The target is the antibiotic biosynthesis monooxygenase of Nocardioides bruguierae: MTDTRPADAENVVLRGTLTAPDAQVATLVETHMPRHVELSLAEPGCLHFEVTPAAAPLTWELSERFVDTAAFRAHQARGAASEWATVSALLSEDFRITGLTD

The starting design is a 94-residue minibinder: SDEALEEMLSEFSDEEKKKLISFAKALFKSFFKKGMSEEDQELIFTKILERIYKAGYTKELVDILELFAKAKSSEEKAAAKRAFLELLKKVKKQ

This is the structural model for those sequences.
């Protein structure tokens, strides 16, 4: 039986912010985030991945969308194994995620 | 810039410090390929060690480094790397 639910009903959406603790780390984000965005957008299940400077200092707003939970978990695994993980470890995160089934 | 690293390692002998620093650098470099200058690598390394120290996870870091140092198979090395990534997640939640 083919599932007739709308495809976007399975989407995982992440919204939130990343904050650097100081200007040196913020410079690292500015230098290395573009590659992380590029690689994320190249993932098969990534539908949207946008990072923009926030009004607050040292802060970026994130807007992410993935086809389903498996795609989101694959994204997390790739990021965790990448050089980006070392920069990301220095950041404060304030995320809200919807659509997870696990 | 090295003050947090010296404090983190102050309780270890000079020989132990050298070994721990060497293993930490080796483990850390295993995550880098083309995308990062040596200057950036050193800055990230220093900031991560400072954050681990300030969060109170020095003992867990040392345990992970010893695991990495004695790993003989690729599976054992991968396990040490995963443990380090899990430590970073804990530190991030501080």
């Amino acid at each position: 039986m083919t599932d007739t639910r709308p495809a976007d009903a399975e989407n995982v959406v992440l919204r939130g912010t990343l904050t650097a603790p100081d200007a040196q780390v913020a410079t690292l984000v500015e230098t290395h985030m573009p590659r992380h965005v590029e690689l994320s957008l190249a993932e098969p299940g990534c539908l949207h991945f946008e990072v923009t400077p926030a009004a607050a200092p040292l802060t970026w707003e994130l807007s992410e969308r993935f086809v389903d939970t498996a795609a989101f978990r694959a994204h997390q695994a790739r990021g965790a194994a990448s050089e980006w993980a070392t920069v990301s470890a220095l950041l404060s995160e304030d995320f809200r995620i919807t659509g997870l089934t696990d | 810039s090295d003050e947090a690293l010296e404090e983190m390692l102050s309780e270890f002998s000079d020989e132990e410090k050298k070994k721990l620093i060497s293993f930490a650098k080796a483990l850390f470099k295993s995550f880098f390929k083309k995308g990062m200058s040596e200057e950036d690598q050193e800055l990230i390394f220093t900031k991560i060690l400072e954050r681990i120290y300030k969060a109170g996870y020095t003992k867990e870091l040392v345990d992970i480094l010893e695991l990495f140092a004695k790993a003989k198979s690729s599976e054992e090395k991968a396990a040490a790397k995963r443990a380090f990534l899990e430590l970073l997640k804990k530190v991030k939640k501080q």

The site is largely helical, with a hydrophobic patch formed by the target's Val25, Leu28, Thr86 and Leu90. Around it lie the target's polar Asp22, Gln24, His32, Glu83 and Glu93. The binder lays its third helix across the patch, flanked by the preceding loop and its fifth helix. Below, residues belong to the binder unless assigned to the target. None of these binders has been made or assayed, so every structure and binding effect is a prediction.

## Mutant 1

With p.Phe31Tyr, p.Leu43Gln and p.Lys47Asn, predicted binding is greatly reduced. No reliable pose emerges. In the starting design, Leu43 rests on target Gln24 and Leu28, while Lys47 forms a salt bridge with target Asp22 and a hydrogen bond with target Gln24. Asparagine is shorter and uncharged, so it cannot replace that bridge.

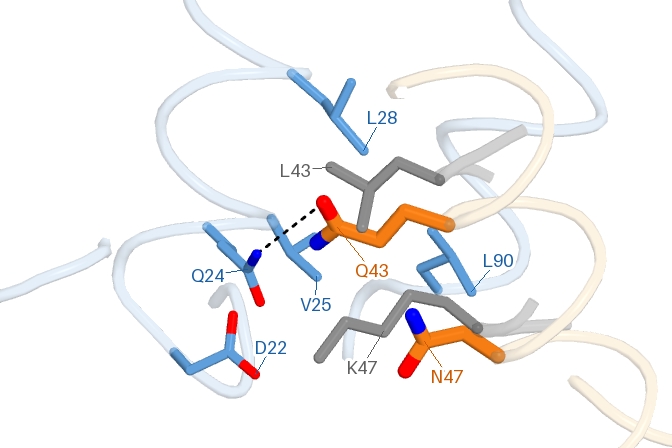
The p.Lys47Asn and p.Leu43Gln sites near target Asp22, Gln24 and Leu28, with old side chains gray, new ones orange and target residues blue. Dashes in these pictures mark polar contacts in a single prediction; a bond that most other predictions lack is treated as absent in the text.

## Mutant 2

Combining p.Leu43Glu, p.Lys47Asn and p.Arg51Lys is expected to reduce affinity sharply. Again the complex cannot be modelled with confidence. Trading the leucine for an acid and removing the charge at 47 may suit the surface near target Asp22 poorly.

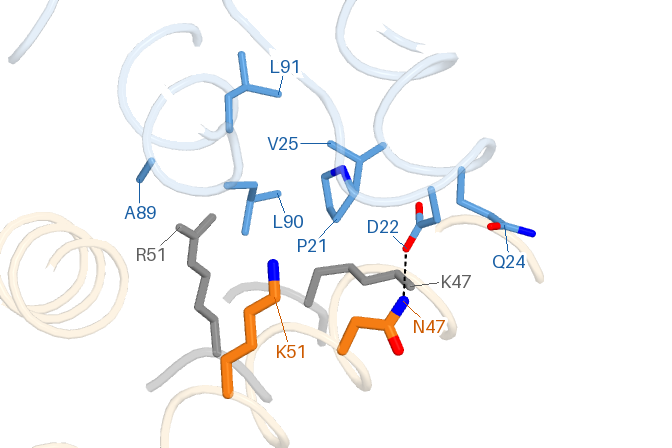
The p.Lys47Asn and p.Arg51Lys sites with target Asp22, Gln24, Ala89 and Leu90.

## Mutant 3

For p.Phe32Lys, p.Ile44Leu and p.Ile48Gln, predicted binding is reduced. Leu44 reaches more of the patch, but Lys32 gives up the ring's packing on target Glu83 and Thr86, and polar Gln48 loses target Thr86. The lost nonpolar contact probably outweighs the gain.

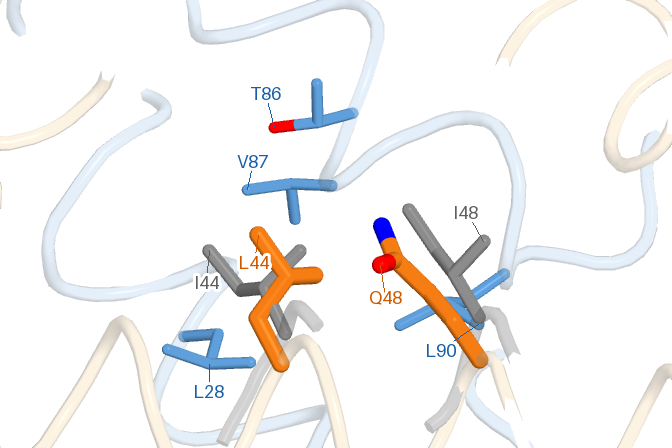
Mutations p.Ile44Leu and p.Ile48Gln beside target Leu28, Thr86, Val87 and Leu90.

## Mutant 4

With p.Phe31Leu, p.Lys34Glu and p.Ile48Leu, predicted binding is improved. Leu31 settles against target Thr86, which the phenylalanine only grazed. Leu48 keeps target Thr86 and Leu90, and Glu34, like the lysine, hardly meets the target. Leu88 also gains target Thr86, suggesting a snugger fit around that residue. All three mutations carry forward in the best design so far.

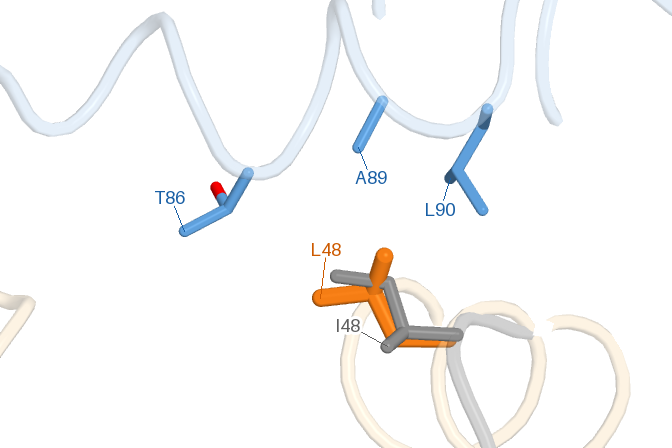
Mutation p.Ile48Leu beside target Thr86, Ala89 and Leu90.

## Mutant 5

The set p.Leu31Phe, p.Gly35Ala and p.Asp40Thr is expected to reduce affinity substantially. Asp40 packs on target Leu28 and hydrogen-bonds to target His32, whereas Thr40 scarcely reaches either. Phe31 loosens the contact with target Thr86, and position 35 stays peripheral. Either loss could contribute.

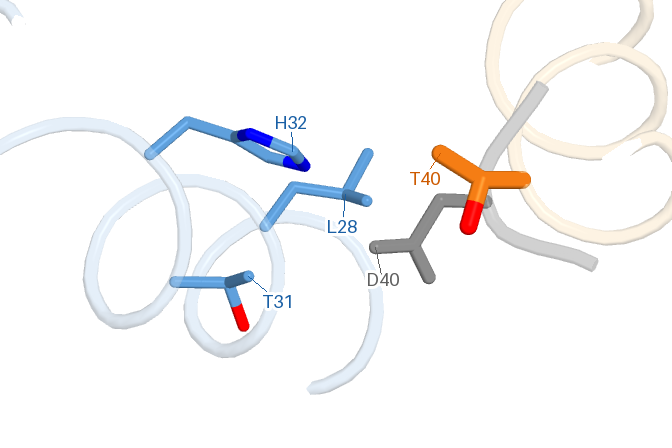
Mutation p.Asp40Thr near target Leu28, Thr31 and His32.

## Mutant 6

Predicted binding is reduced by p.Leu48Val, p.Arg51Leu and p.Leu85Arg. The shorter Val48 loses target Thr86. Leu51 still touches target Leu90, but its side chain cannot donate the arginine's hydrogen bonds to the target backbone. Arg85 adds contact with target Ala80, apparently too little to compensate.

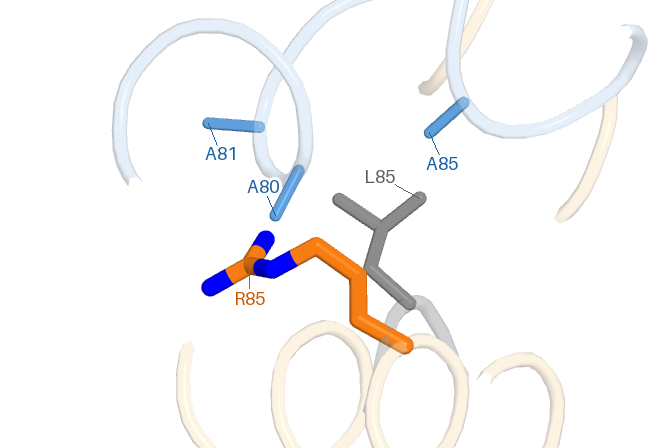
Mutation p.Leu85Arg beside target Ala80, Ala81 and Ala85.

## Mutant 7

Together, p.Asp40Glu, p.Leu85Ile and p.Lys89Arg are expected to reduce affinity. Glu40 preserves the aspartate's contacts, but Ile85 lets go of target Ala81 and Arg89 finds no lasting partner. Phe32 also loses its packing on target Glu83, so even conservative mutations may disturb the loop.

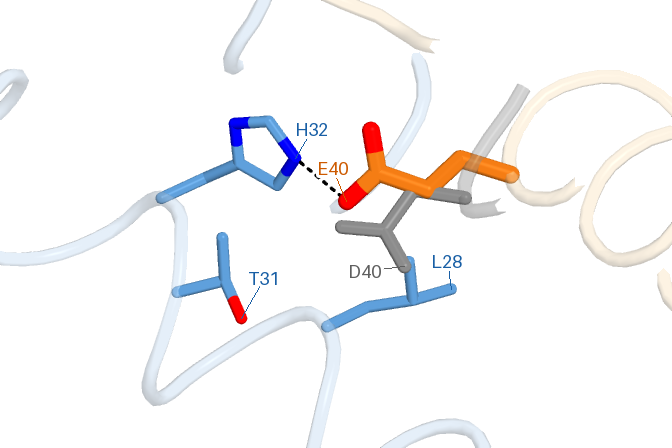
Mutation p.Asp40Glu near target Leu28, Thr31 and His32.

## Mutant 8

With p.Asp40Met, p.Ile44Met and p.Leu88Ala, predicted binding is severely reduced. The binder has no dependable placement. Methionine lacks the carboxylate that Asp40 offers target His32, and alanine is probably too small to cover target Thr86 and Ala89 as Leu88 does.

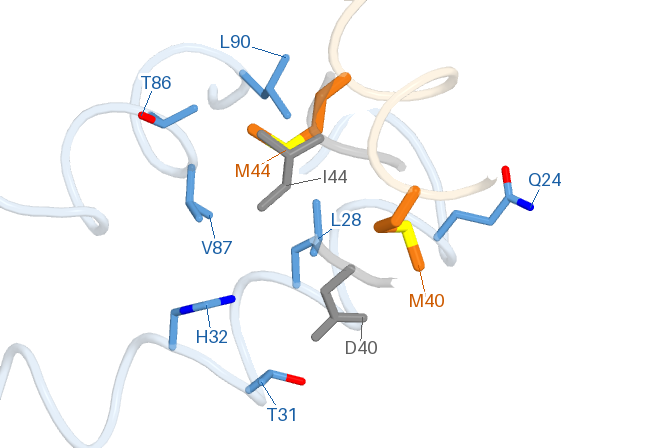
The p.Ile44Met and p.Asp40Met sites with target Leu28, His32, Thr86 and Val87.

## Mutant 9

A large reduction in predicted binding follows p.Met36Pro, p.Ile44Val and p.Leu48Val. Both valines keep their predecessors' partners, while Pro36 retains target His32 but loses target Glu83. The contacts do not explain so large a drop, though smaller side chains may fill the patch less well.

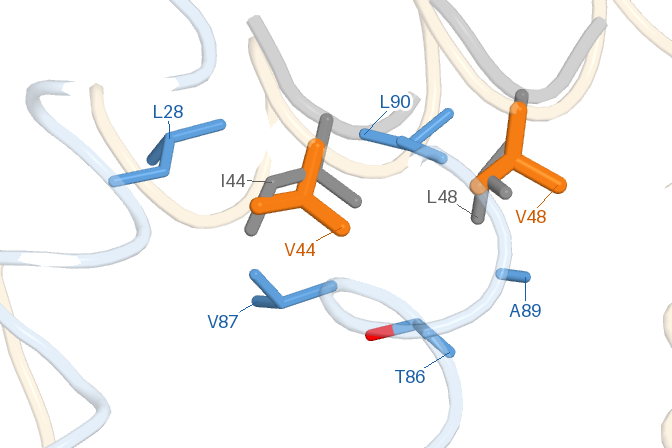
Mutations p.Ile44Val and p.Leu48Val over target Leu28, Thr86, Val87 and Leu90.

## Mutant 10

Introducing p.Gly35Lys, p.Asp40Leu and p.Leu85Val is expected to reduce affinity greatly. The pose is too uncertain to read. Leucine cannot supply Asp40's hydrogen bond to target His32, and replacing Gly35 may restrict the loop.

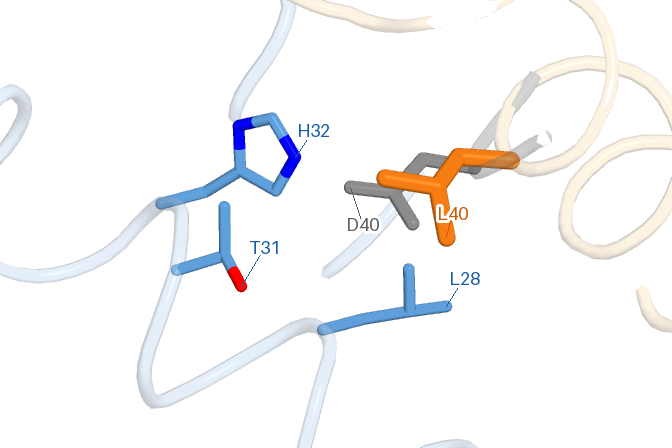
The p.Asp40Leu site with target Leu28, Thr31 and His32.

## Mutant 11

With p.Lys47Tyr, p.Leu48Phe and p.Lys92Tyr, predicted binding is strongly reduced. The binder adopts a different pose. Tyr92 abandons the lysine's salt bridge with target Glu93 and joins Tyr47 in hydrogen-bonding to target Asp22, while Phe48 moves to target Val25 and Leu28. The two lysines may help hold the original orientation.

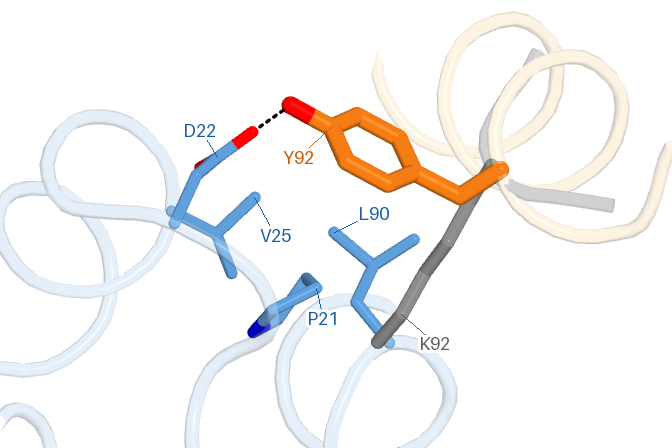
Mutation p.Lys92Tyr near target Pro21, Asp22 and Val25, with the old binder laid onto the new pose.

## Mutant 12

The set p.Glu3Lys, p.Met36Val and p.Arg51Lys is expected to enhance affinity greatly. Position 3 stays off the interface, Val36 only brushes target His32, and Lys51 keeps just the hydrogen bond to the backbone of target Ala89. The mutated residues thus touch less, but Glu34 gains a salt bridge with target Arg35, and Leu31 moves onto target Ser82 and Glu83. A better-seated loop may explain the gain. This becomes the best design so far, and all three mutations are kept.

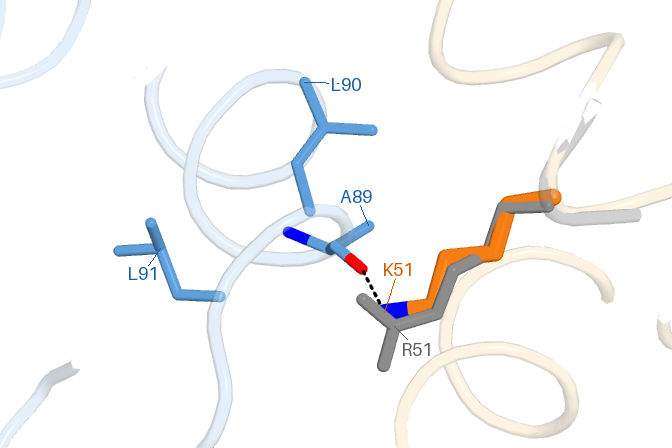
Mutation p.Arg51Lys beside target Ala89, Leu90 and Leu91.

## Mutant 13

Predicted binding is much reduced with p.Asp40Glu, p.Thr46Ser and p.Leu48Thr. Glu40 still hydrogen-bonds to target His32, and position 46 stays clear of the target. The small, polar Thr48 loses target Thr86 and nearly loses target Leu90, a plausible cost. Leu31 and Phe32 also leave target Glu83.

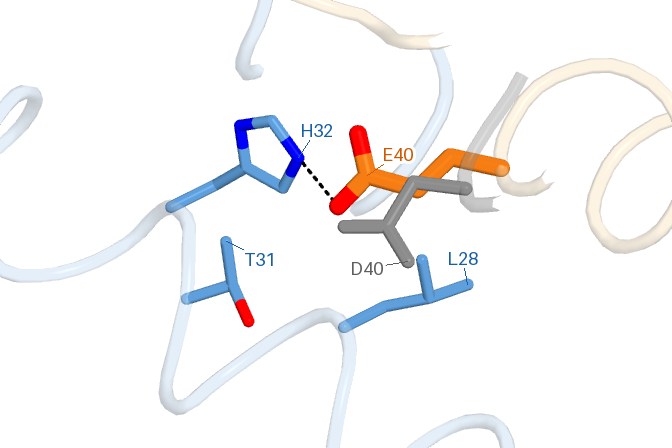
Mutation p.Asp40Glu near target Leu28, Thr31 and His32.

## Mutant 14

Together, p.Leu48Ile, p.Leu85Phe and p.Lys89Asn are expected to reduce affinity markedly. Ile48 keeps the same partners, Phe85 shifts from target Ala81 to Ala85 and Thr86, and Asn89 makes no stable contact. Glu34's bridge to target Arg35 disappears, perhaps because the bulky ring changes how the binder sits.

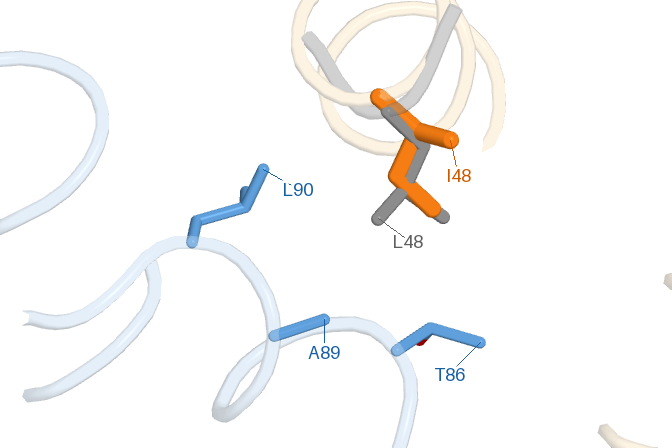
Mutation p.Leu48Ile beside target Thr86, Ala89 and Leu90.

## Mutant 15

With p.Leu31Met, p.Phe32Leu and p.Lys92Glu, predicted binding is greatly reduced. Met31 and Leu32 largely withdraw from the target. Lys92 hydrogen-bonds to target Ser88 and pairs with target Glu93, whereas Glu92 loses both interactions and sets one negative charge beside another, which is likely repulsive.

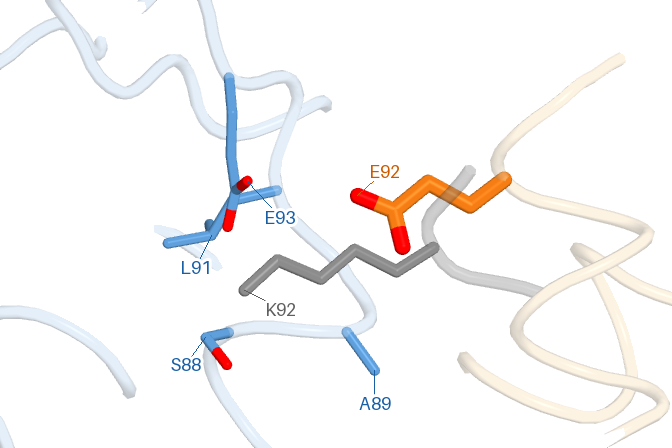
Mutation p.Lys92Glu near target Ser88, Ala89 and Glu93.

## Mutant 16

The reversions p.Leu31Phe, p.Glu34Lys and p.Lys51Arg are expected to reduce affinity steeply. Arg51 hydrogen-bonds to the backbone of target Ala89, Leu90 and Leu91, yet Phe31 makes only glancing contact and Lys34 cannot pair with the positive target Arg35. Extra hydrogen bonds seem unable to offset a looser loop.

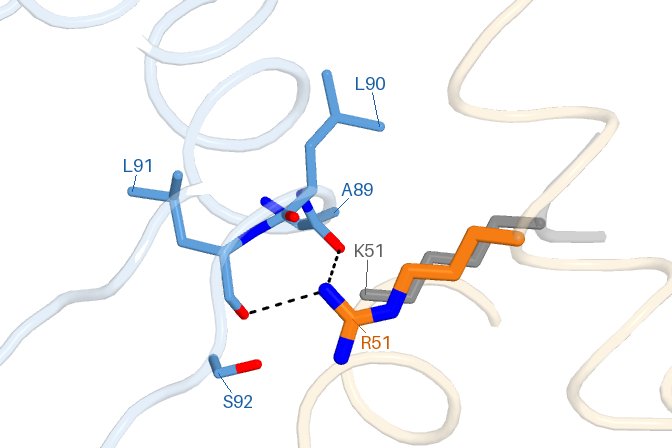
Mutation p.Lys51Arg beside target Ala89, Leu90 and Leu91.

## Mutant 17

For p.Lys47Arg, p.Lys51Phe and p.Leu88Phe, predicted binding is heavily reduced. Arg47 reproduces the lysine's contacts. Phe51 trades the backbone hydrogen bond for packing on target Pro21 and Leu90, and Phe88 loses target Thr86. Leu31's packing and Glu34's salt bridge also vanish, suggesting that the rings unsettle the fit.

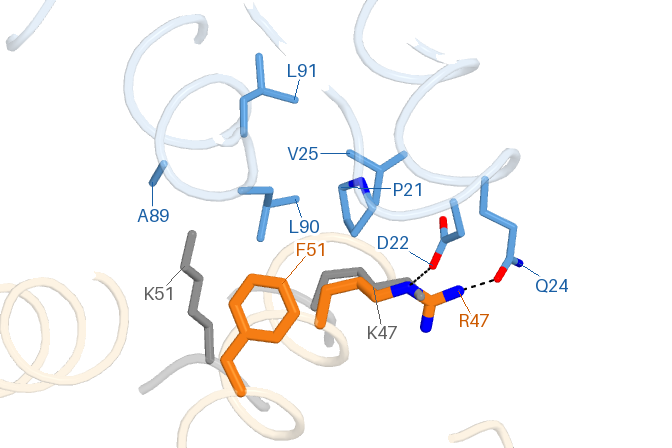
Mutations p.Lys47Arg and p.Lys51Phe among target Pro21, Asp22, Gln24 and Leu90.

## Mutant 18

Combining p.Leu31Ala, p.Ile44Ala and p.Leu48Phe is expected to reduce affinity sharply. The pose shifts, Ala31 loses the target, and Ala44 and Phe48 only skim the patch that isoleucine and leucine covered. One large ring apparently cannot make up for two shortened side chains.

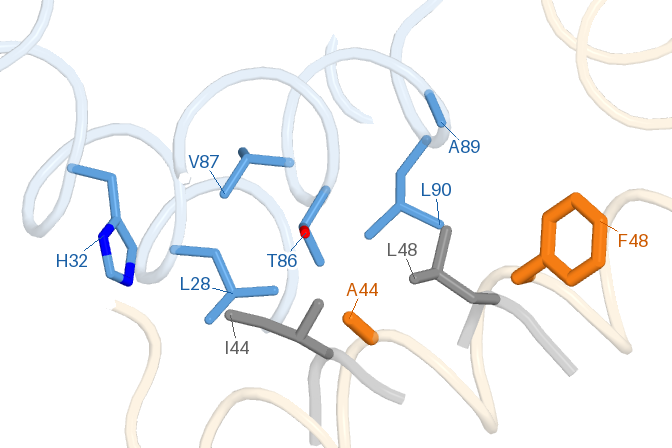
Mutations p.Ile44Ala and p.Leu48Phe near target Leu28, Thr86, Val87 and Leu90.

## The final design

The best design overall is mutant 12, which carries p.Glu3Lys, p.Phe31Leu, p.Lys34Glu, p.Met36Val, p.Ile48Leu and p.Arg51Lys. Its interface is modelled with confidence, and its predicted binding is much improved over the start.

Its sequence is: SDKALEEMLSEFSDEEKKKLISFAKALFKSLFKEGVSEEDQELIFTKLLEKIYKAGYTKELVDILELFAKAKSSEEKAAAKRAFLELLKKVKKQ

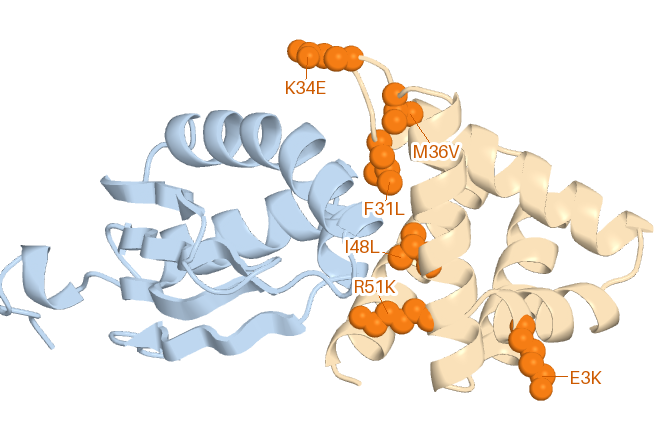
The whole final complex, with the target pale blue, the binder pale orange and side chains that differ from the start as orange spheres.

## What the target wants

Because the mutations come in threes, each preference is an inference. The predictions favor medium-sized aliphatic side chains over the hydrophobic patch: Leu43 and Ile44 on target Leu28, Leu48 on target Thr86 and Leu90, and Leu85 and Leu88 alongside on target Ala81 and Ala89.

Around that core, they favor matched polar partners: Lys47 for target Asp22 and Gln24, Lys92 for target Ser88 and Glu93, Asp40 for target His32, and a donor such as Lys51 for the backbone of target Ala89. Near the target's Glu83, they favor packing by Leu31 and Phe32, with an acid at 34 for target Arg35.

The predictions argue against small or polar residues in the core, aromatic rings at 48, 51, 85 or 88, replacing Asp40, and an acid facing target Glu93.